The target is Partition protein C, a bacterial protein, and the sequence used here may be a single domain of it. Its binding site combines a helix with neighboring strands and loops. The binder is a 91-residue minibinder.

Target sequence: MAMTEKRATVTVPIVRELASAGAIESVVVRMDEAGQGLIAVIRTAAGERIFSAARTGVRYFQSVDGAISALQVCGLSKFEVDANGWVPRTKRGKQTELDI

Starting binder: GGEDEDDDDDDDDEDEDKMLYEMAQQIFEIMQDALEKAKKNKGIDKKVIEELEKFVKKTKKEAKKQKSPKSYLKFLIQELKQLLQILKENQ

Co-folded model of the target and the binder:
């Protein structure tokens, strides 16, 4: 029994093609609610989907730089960052009691 | 996480075909989701919904005529782009 909701995802090659076609309306990099890391939310006229790796589900990033790098490979250069719940690397040391 | 992604292994033709079909399935799911959401939106003109239904139906039929996984994926990507354009123009 799957106790978690399936998440709508979109993979790198598809994002690349949509980016080249100008079909991506926005990209938001934000902390995932489960606390596993940053995710990239890709919006088109069809709605929102979460950036994923070709072999796995949701792609989690441990830094904004990593997320930007992956999105730039897809041909994307404009993104929003929602920093709610994200601790910048310059302050990561004080989060060690959270075990993540 | 300290994840090390050294995934430069692309000499496996059967795995490539499977991955292409999985990506194509995702495109198809995106198109189906978009159509279903548009059908539930009372603000969208019925003529547009009929156009979208016809477009998705034609896409399904033409996709079956594709001879290889690469052409199948490429076709679906092109059709997705056009579907998104139709939605954009009618919002």
């Amino acid at each position: 029994m799957a106790m978690t909701e399936k998440r709508a995802t979109v993979t790198v090659p598809i994002v690349r093609e949509l980016a080249s076609a100008g079909a991506i309306e926005s990209v938001v990099v934000r902390m995932d609610e489960a606390g596993q890391g940053l995710i990239a939310v890709i919006r088109t006229a069809a709605g929102e989907r979460i950036f994923s790796a070709a072999r796995t589900g949701v792609r989690y990033f441990q830094s904004v730089d990593g997320a930007i790098s992956a999105l730039q490979v897809c041909g994307l250069s404009k993104f929003e960052v929602d920093a709610n719940g994200w601790v910048p690397r310059t302050k990561r040391g004080k989060q060690t009691e959270l075990d993540i | 996480g300290g994840e090390d992604e050294d995934d430069d292994d692309d000499d496996d033709d059967e795995d490539e075909d499977k991955m292409l079909y999985e990506m194509a399935q995702q495109i198809f799911e995106i198109m189906q989701d978009a159509l279903e959401k548009a059908k539930k939106n009372k603000g969208i003109d019925k003529k547009v919904i009929e156009e979208l239904e016809k477009f998705v139906k034609k896409t399904k039929k033409e996709a079956k005529k594709q001879k290889s996984p690469k052409s199948y994926l490429k076709f679906l990507i092109q059709e997705l782009k056009q579907l998104l354009q139709i939605l954009k123009e009618n919002q």

All structures and effects on binding come from a prediction model and are plausible estimates, with nothing measured.

The target's helix presents P13, I14, E17, L18 and A21, its strands contribute T9, V10 and R49, and its loops include T11 and T44 to A46. The binder meets this surface with helices 2 and 4. Each trial modifies the baseline, the best design so far, and is compared with it.

## Trial 1: L80I

L80I places a branched isomer in binder helix 4, where leucine packs against target L18. The substitution is predicted to be tolerated, with no real gain, and the baseline stays. Isoleucine only grazes target L18, so a looser fit here seems to cost little.

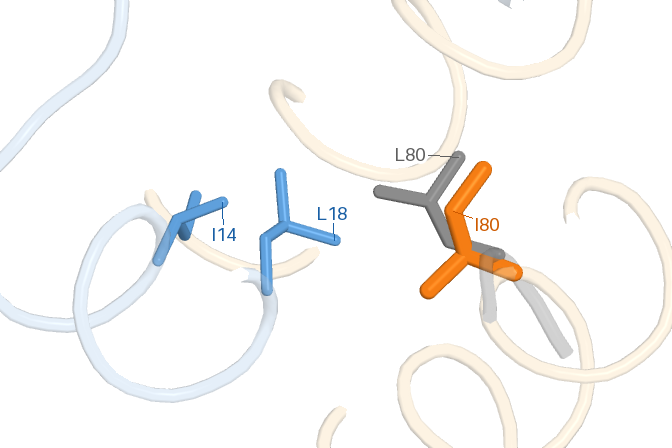
L80I beside target I14 and L18, with the old side chain gray, the new one orange and target residues blue. Throughout, dashed lines are the polar contacts of just the one model drawn; only those that persist from model to model count as bonds in the text.

## Trial 2: M23Q, Q26T, E29Q

These substitutions lie in binder helix 2. M23 rests on target P13, and E29 brushes target R49. Q26 hydrogen-bonds to the backbone and side chains of target T9 and T11 and packs against V10 and I14. Computed binding goes down sharply, and the baseline is kept. The model cannot place the variant reliably. Shortening position 26 while removing a negative charge near target R49 may be too much at once, but the effects cannot be separated.

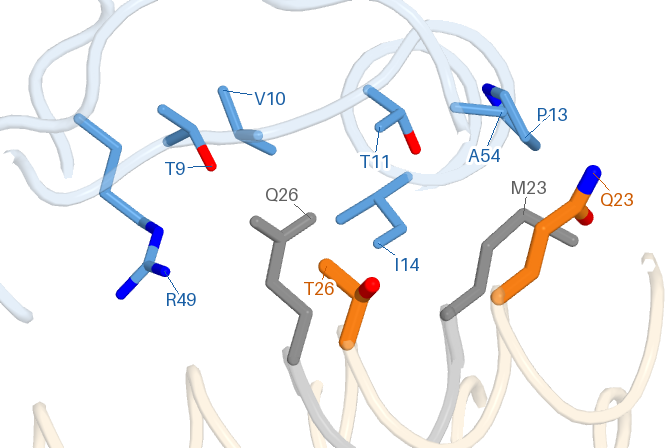
Q26T and M23Q with target T9, V10, T11, P13 and I14.

## Trial 3: Q26H, E29A, I30V

Binder Q26, with its hydrogen bonds to target T9 and T11, changes along with E29, which skims target R49, and I30, which packs against it. The variant comes out far behind in the prediction and is dropped. Its placement is uncertain. Two smaller side chains could leave target R49 poorly supported, and histidine may not reproduce glutamine's bonds.

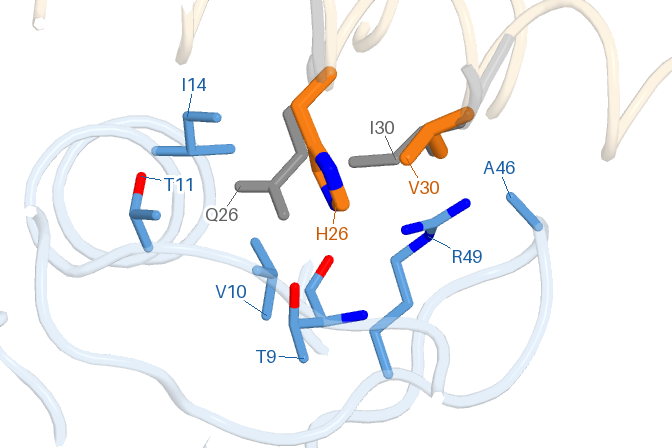
Q26H and I30V, overlaid on the baseline pose, with target T9, T11, I14 and R49.

## Trial 4: G1L, I77H

Binder G1 has no lasting target contact, while I77 in helix 4 lies against target E17. The pair is predicted to be severely damaging, so the baseline stands. No dependable pose emerges. The likelier cause is a polar ring replacing a hydrophobic interface side chain, although I77H is not tested alone.

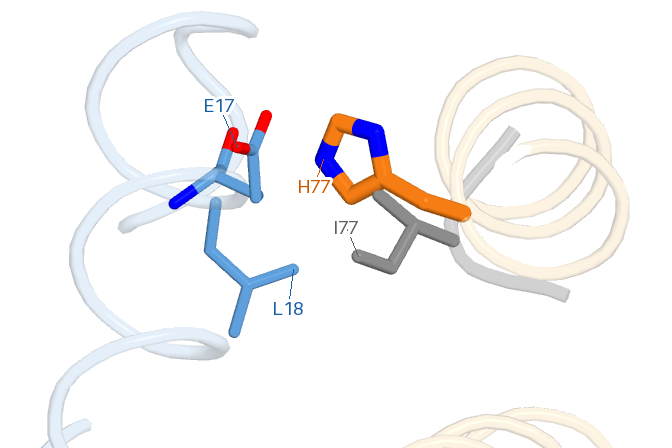
I77H near target E17 and L18.

## Trial 5: E22D

E22D shortens an acidic residue of binder helix 2 that makes no persistent target contact. Computed binding is essentially unchanged, and the substitution is not adopted. Aspartate keeps the charge and just reaches target R55, apparently too marginally to matter.

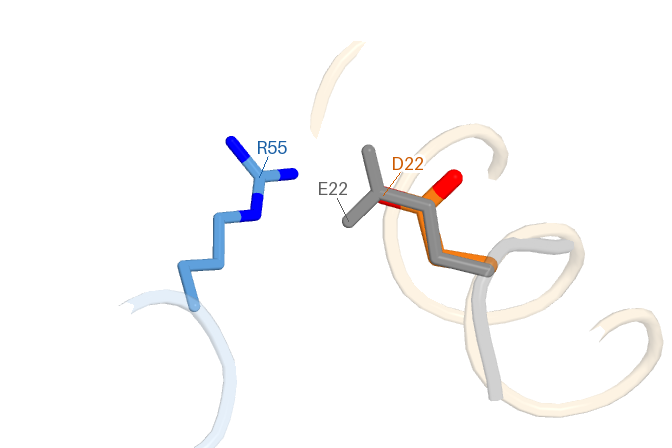
E22D beside target R55.

## Trial 6: A34R, L80N

Binder A34 sits against target A46, and L80 against target L18. Replacing both sends computed binding far down, and the baseline remains. The binding arrangement is unresolved. Arginine may crowd a close approach between two alanines, and asparagine would put a polar amide against a hydrophobic leucine. Either could account for the loss.

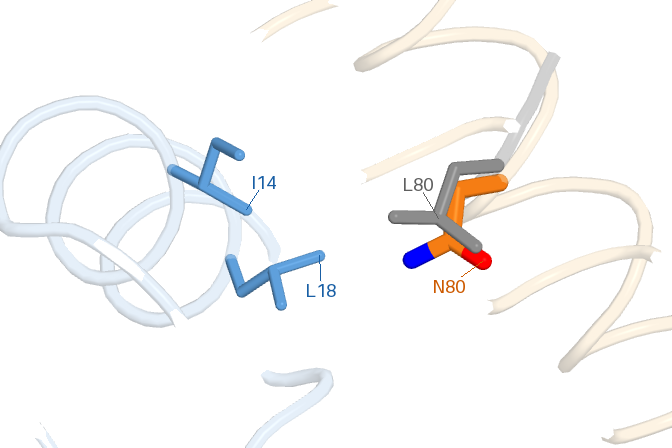
L80N, overlaid on the baseline pose, with target I14 and L18.

## Trial 7: I49V, I77L

Binder I49, in helix 3, has no regular contact with the target, and I77 packs against target E17. This variant comes out ahead in the prediction and becomes the baseline.

V49 stays off the interface, and L77 still meets target E17. Elsewhere, binder M23 gains contact with target I14, and binder E29 forms a hydrogen bond to target R49 that involves the backbone. Leucine suits helices better than isoleucine and may seat the binder more favorably, but an internal effect of V49 is also possible.

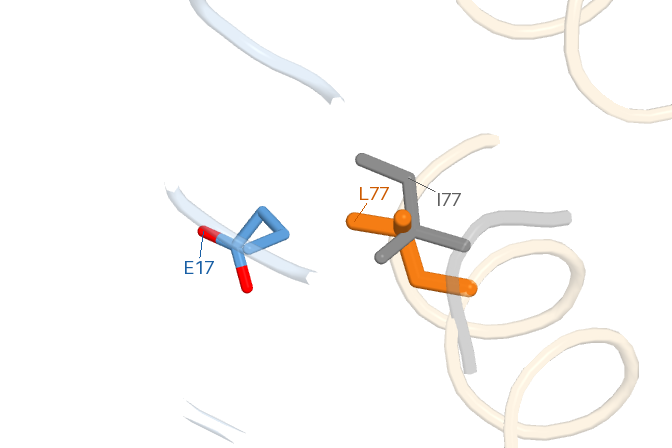
I77L beside target E17.

## Trial 8: E22G, Q26Y, L80P

Binder E22 now lightly touches target R55, Q26 hydrogen-bonds to target T9 and T11, and L80 packs against target L18. The combination is predicted to be highly damaging and is discarded. The model settles on no convincing pose. Glycine and proline tend to destabilize helices, and here each contact helix receives one. Tyrosine may also be too bulky for position 26.

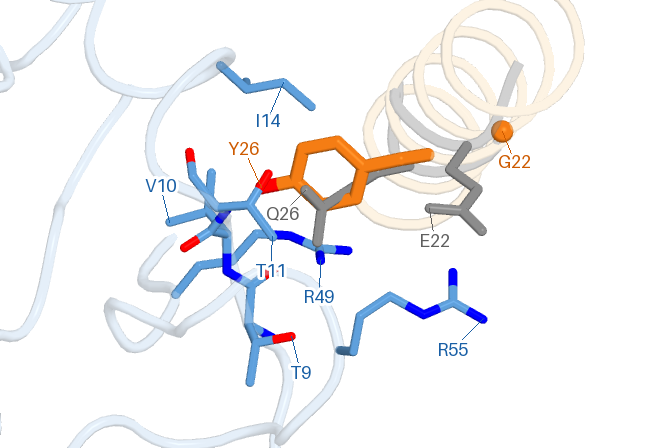
Q26Y and E22G, overlaid on the baseline pose, with target T9, T11, I14 and R55.

## Trial 9: Q26A, L80M, K88Q

Besides binder Q26, at target T9 and T11, and L80, at target L18, this trial changes K88, which grazes target G22 and A45 from helix 4. Computed binding falls steeply, leaving the baseline in place. The variant has no trustworthy placement. Alanine cannot make side-chain hydrogen bonds and offers little packing, but the altered shape at 80 or lost charge at 88 could contribute.

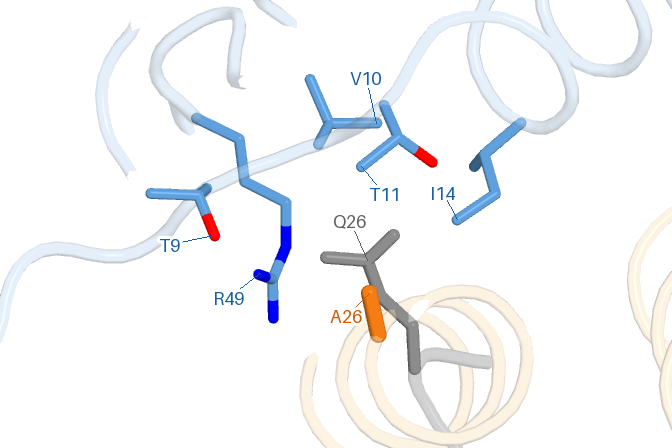
Q26A with target T9, V10, T11 and I14.

## Trial 10: D10E

Binder D10 lies in the acidic N-terminal loop, without stable target contacts. D10E comes out level in the prediction and is not carried forward. Glutamate likewise stays clear of the target. The backbone hydrogen bond between binder E29 and target R49 disappears, suggesting that it contributes little.

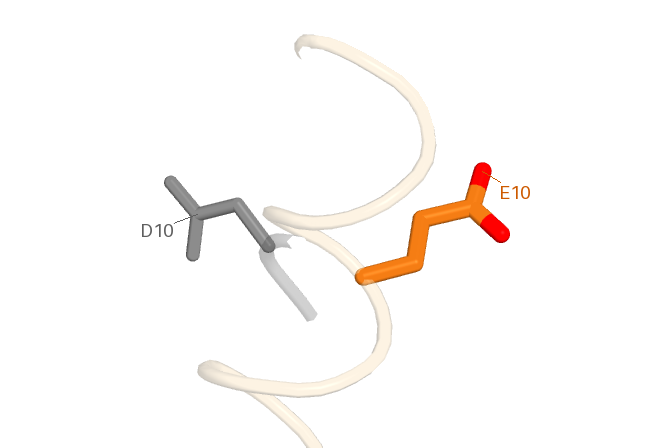
D10E, with the baseline overlaid on the new pose and no target residue close enough to draw.

## Trial 11: M23K, E29Q, I30E

In binder helix 2, M23 covers target P13 and I14, E29 has its backbone hydrogen bond to target R49, and I30 packs against that arginine. The variant lands far behind in the prediction, and the baseline holds. No reliable complex is obtained. Two hydrophobic contact residues become charged, and the cost of burying them may outweigh any attraction between binder E30 and target R49.

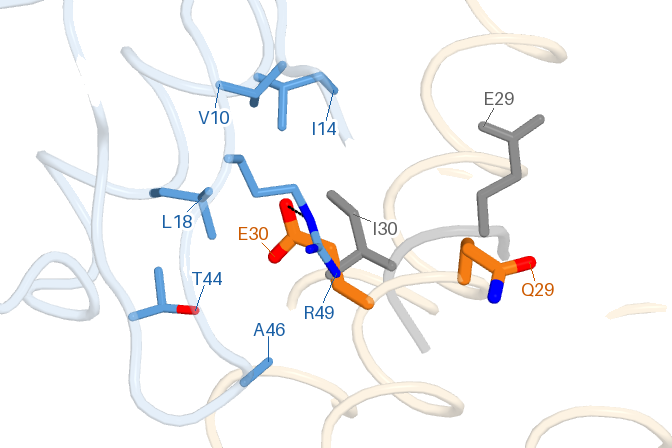
I30E and E29Q with target I14, L18, A46 and R49.

## Trial 12: Q26I, E29V

Hydrophobic side chains replace binder Q26, bonded to target T9 and T11, and E29, bonded to target R49. Computed binding goes down, and neither substitution is kept. The binder adopts a different pose, with I26 against target A46 and R49 and V29 against target A46. These polar residues may have helped fix the position of helix 2 along the surface.

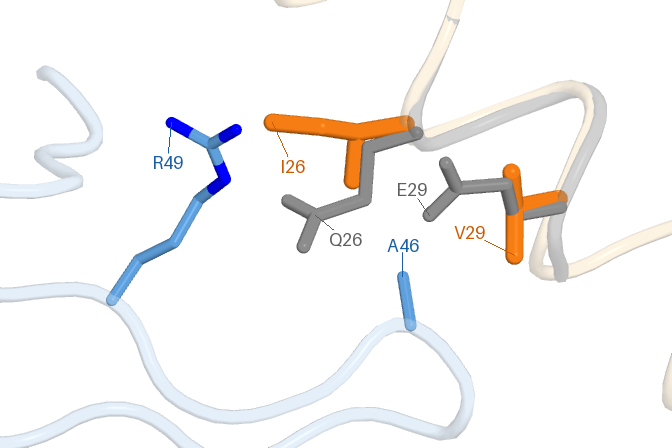
Q26I and E29V near target A46 and R49, with the baseline overlaid on the new pose.

## Trial 13: I30F, L77F, L84A

Binder I30 packs against target R49, L77 against target E17, and L84 against the target's T44 to A46 loop. Together the substitutions are predicted to be damaging, and the baseline is retained.

The pose shifts. F30 reaches target I14, L18 and R49, F77 meets target P13 and E17, and A84 touches target L18 instead of the loop. Binder Q26 loses its hydrogen bond to the backbone of target T9 and its packing against V10. The added contacts apparently do not compensate for those given up.

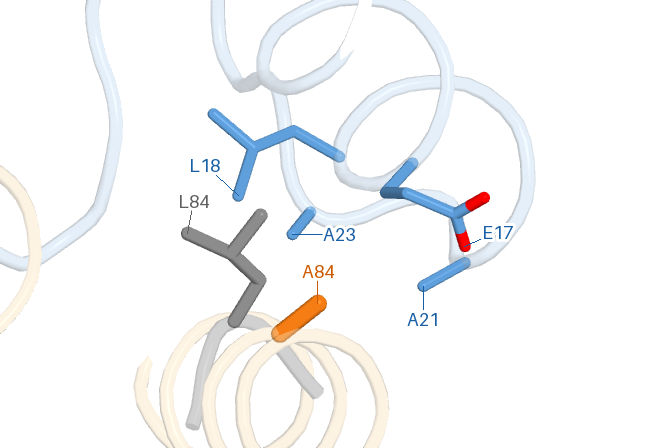
L84A near target E17, L18, A21 and A23, with the baseline overlaid on the new pose.

## Trial 14: L84F

L84F puts an aromatic ring in binder helix 4, where leucine lies against target T44, A45 and A46. The substitution is predicted to be advantageous and enters the baseline.

F84 keeps target T44 and A45, leaves A46, and adds L18 and A23. The larger ring probably fills the space between the target's helix and loop more completely. Binder E29 trades its backbone hydrogen bond for a salt bridge with target R49, while binder D33 gains target A46 and L77 gains target I14. Binder M23 loses target I14, and K81 loses its salt bridge with target E17, which therefore seems dispensable.

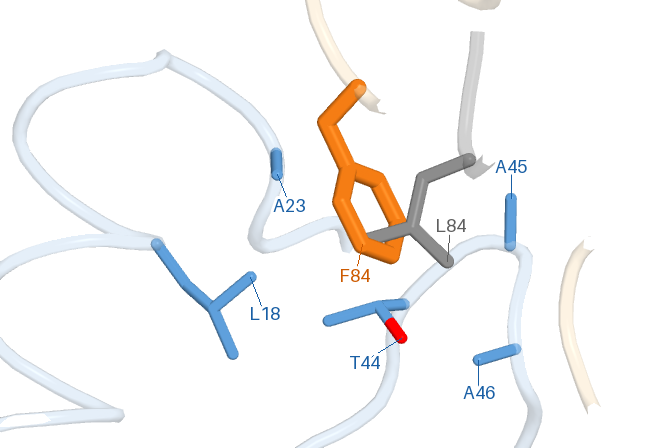
L84F with target L18, A23, T44, A45 and A46.

## Trial 15: A34I

A34I enlarges the binder residue facing target A46. It comes out behind in the prediction, so alanine stays. Isoleucine touches the same target residue, and binder K88 gains a hydrogen bond to the backbone of target A21. The contacts do not explain the decline, though a branched side chain may fit this close approach less well.

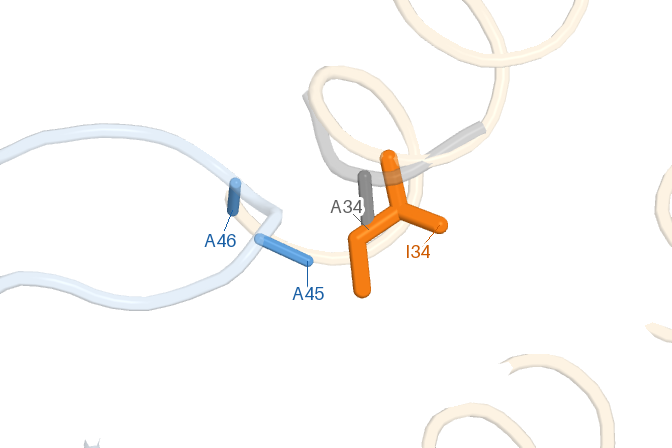
A34I beside target A45 and A46.

## Trial 16: K18Q, M23Q, Q26T

In binder helix 2, K18 has no consistent target contact, M23 rests on target P13, and Q26 hydrogen-bonds to target T9 and T11 while packing against I14. Computed binding goes up, and all three substitutions join the baseline.

Q18 remains off the interface. Q23 hydrogen-bonds to target T11 and packs against T11 and P13, while T26 keeps only the contact with target I14. Binder L77 also gains target P13. Position 23 appears to take over the polar role of 26, though no substitution is isolated. M23Q and Q26T also occur in trial 2, so the opposite outcome may reflect keeping E29, adding K18Q or the intervening baseline changes.

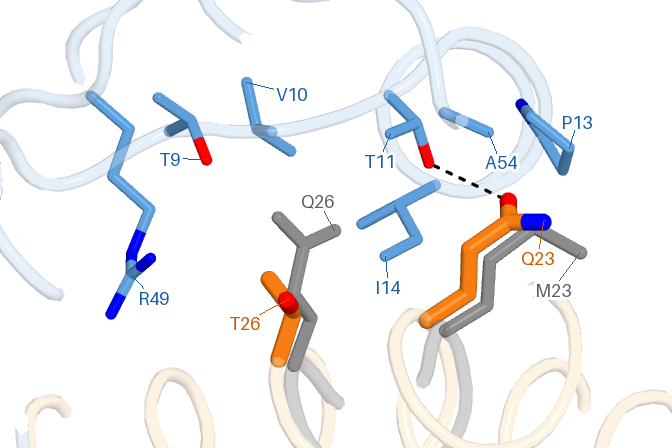
Q26T and M23Q with target T9, V10, T11, P13 and I14.

## Trial 17: K88E

K88E reverses the charge of a binder residue that only brushes target A21 and G22. It is predicted to be strongly damaging, and lysine is retained.

E88 makes no lasting target contact. Binder F84 loses target L18, L77 loses target P13, and target I14 passes from binder T26 to Q23. Lysine's light contacts hardly explain so large an effect. One possibility is electrostatic: it sits by the C-terminal end of the target helix, where exposed carbonyls favor a positive charge over a negative one.

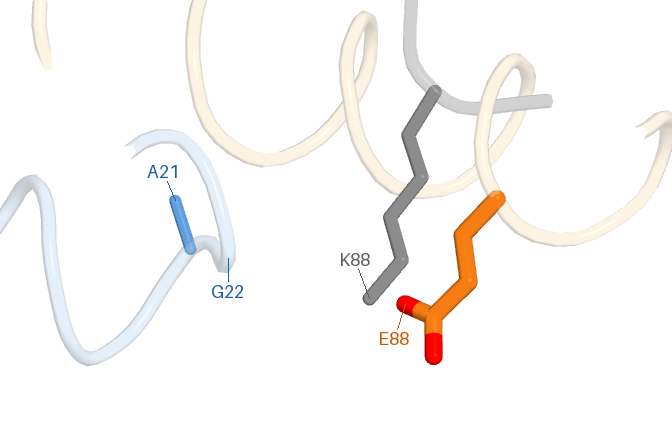
K88E near target A21 and G22.

## Trial 18: A34R, F84L, Q85D

Binder A34 contacts target A46, F84 packs against target L18, A23 and T44, and Q85 skims target A21. Computed binding drops a long way, and the baseline is unchanged. The model offers no credible pose. F84L reverses an earlier predicted gain, arginine may crowd position 34, and aspartate adds negative charge near the end of the target helix. Their shares are unknown.

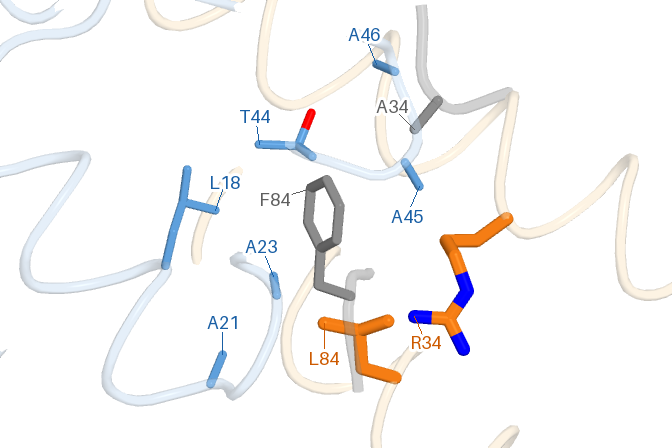
F84L and A34R with target L18, A23, T44, A45 and A46.

## The final design

The best design comes from trial 16 and carries K18Q, M23Q, Q26T, I49V, I77L and L84F. It comes out far ahead of the start in the prediction, with a confidently modelled interface.

Final binder: GGEDEDDDDDDDDEDEDQMLYEQAQTIFEIMQDALEKAKKNKGIDKKVVEELEKFVKKTKKEAKKQKSPKSYLKFLLQELKQLFQILKENQ

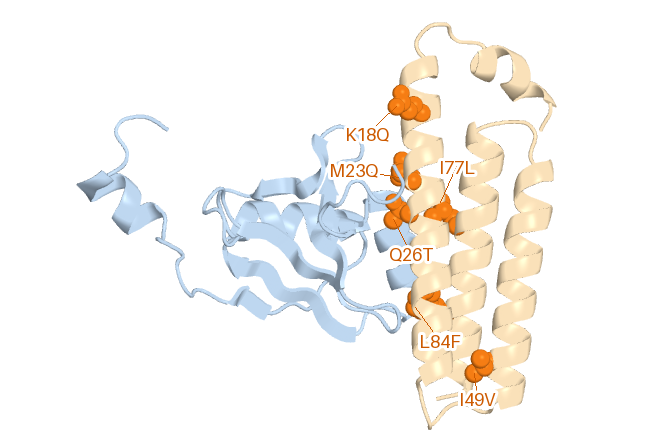
The final complex, with the target pale blue, the binder pale orange and side chains that differ from the start as orange spheres.

## What the target wants

The predictions favor a hydrophobic face on binder helix 4. Position 84 has the clearest support, with phenylalanine spanning target L18, A23 and T44. Leucine at 77 covers target P13, I14 and E17, and K81 packs against target E17 and A21. Position 80, facing target L18, accepts leucine or isoleucine.

On binder helix 2, the favored pattern mixes packing with polar contacts. Glutamine at 23 bonds to target T11, T26 and I27 cover target I14, and M19 meets target A54 and R55. Acidic residues at 29 and 33 form salt bridges with target R49, while I30 packs against it. A small alanine at 34 suits target A46, which binder K37 also touches.

The predictions argue against extra bulk at binder position 34 and a negative charge at 88, where lysine is preferred. Less certainly, because these changes come only in combinations, they disfavor removing the acid at 29, putting polar or charged residues at 30, 77 or 80, and placing glycine or proline in the contact helices.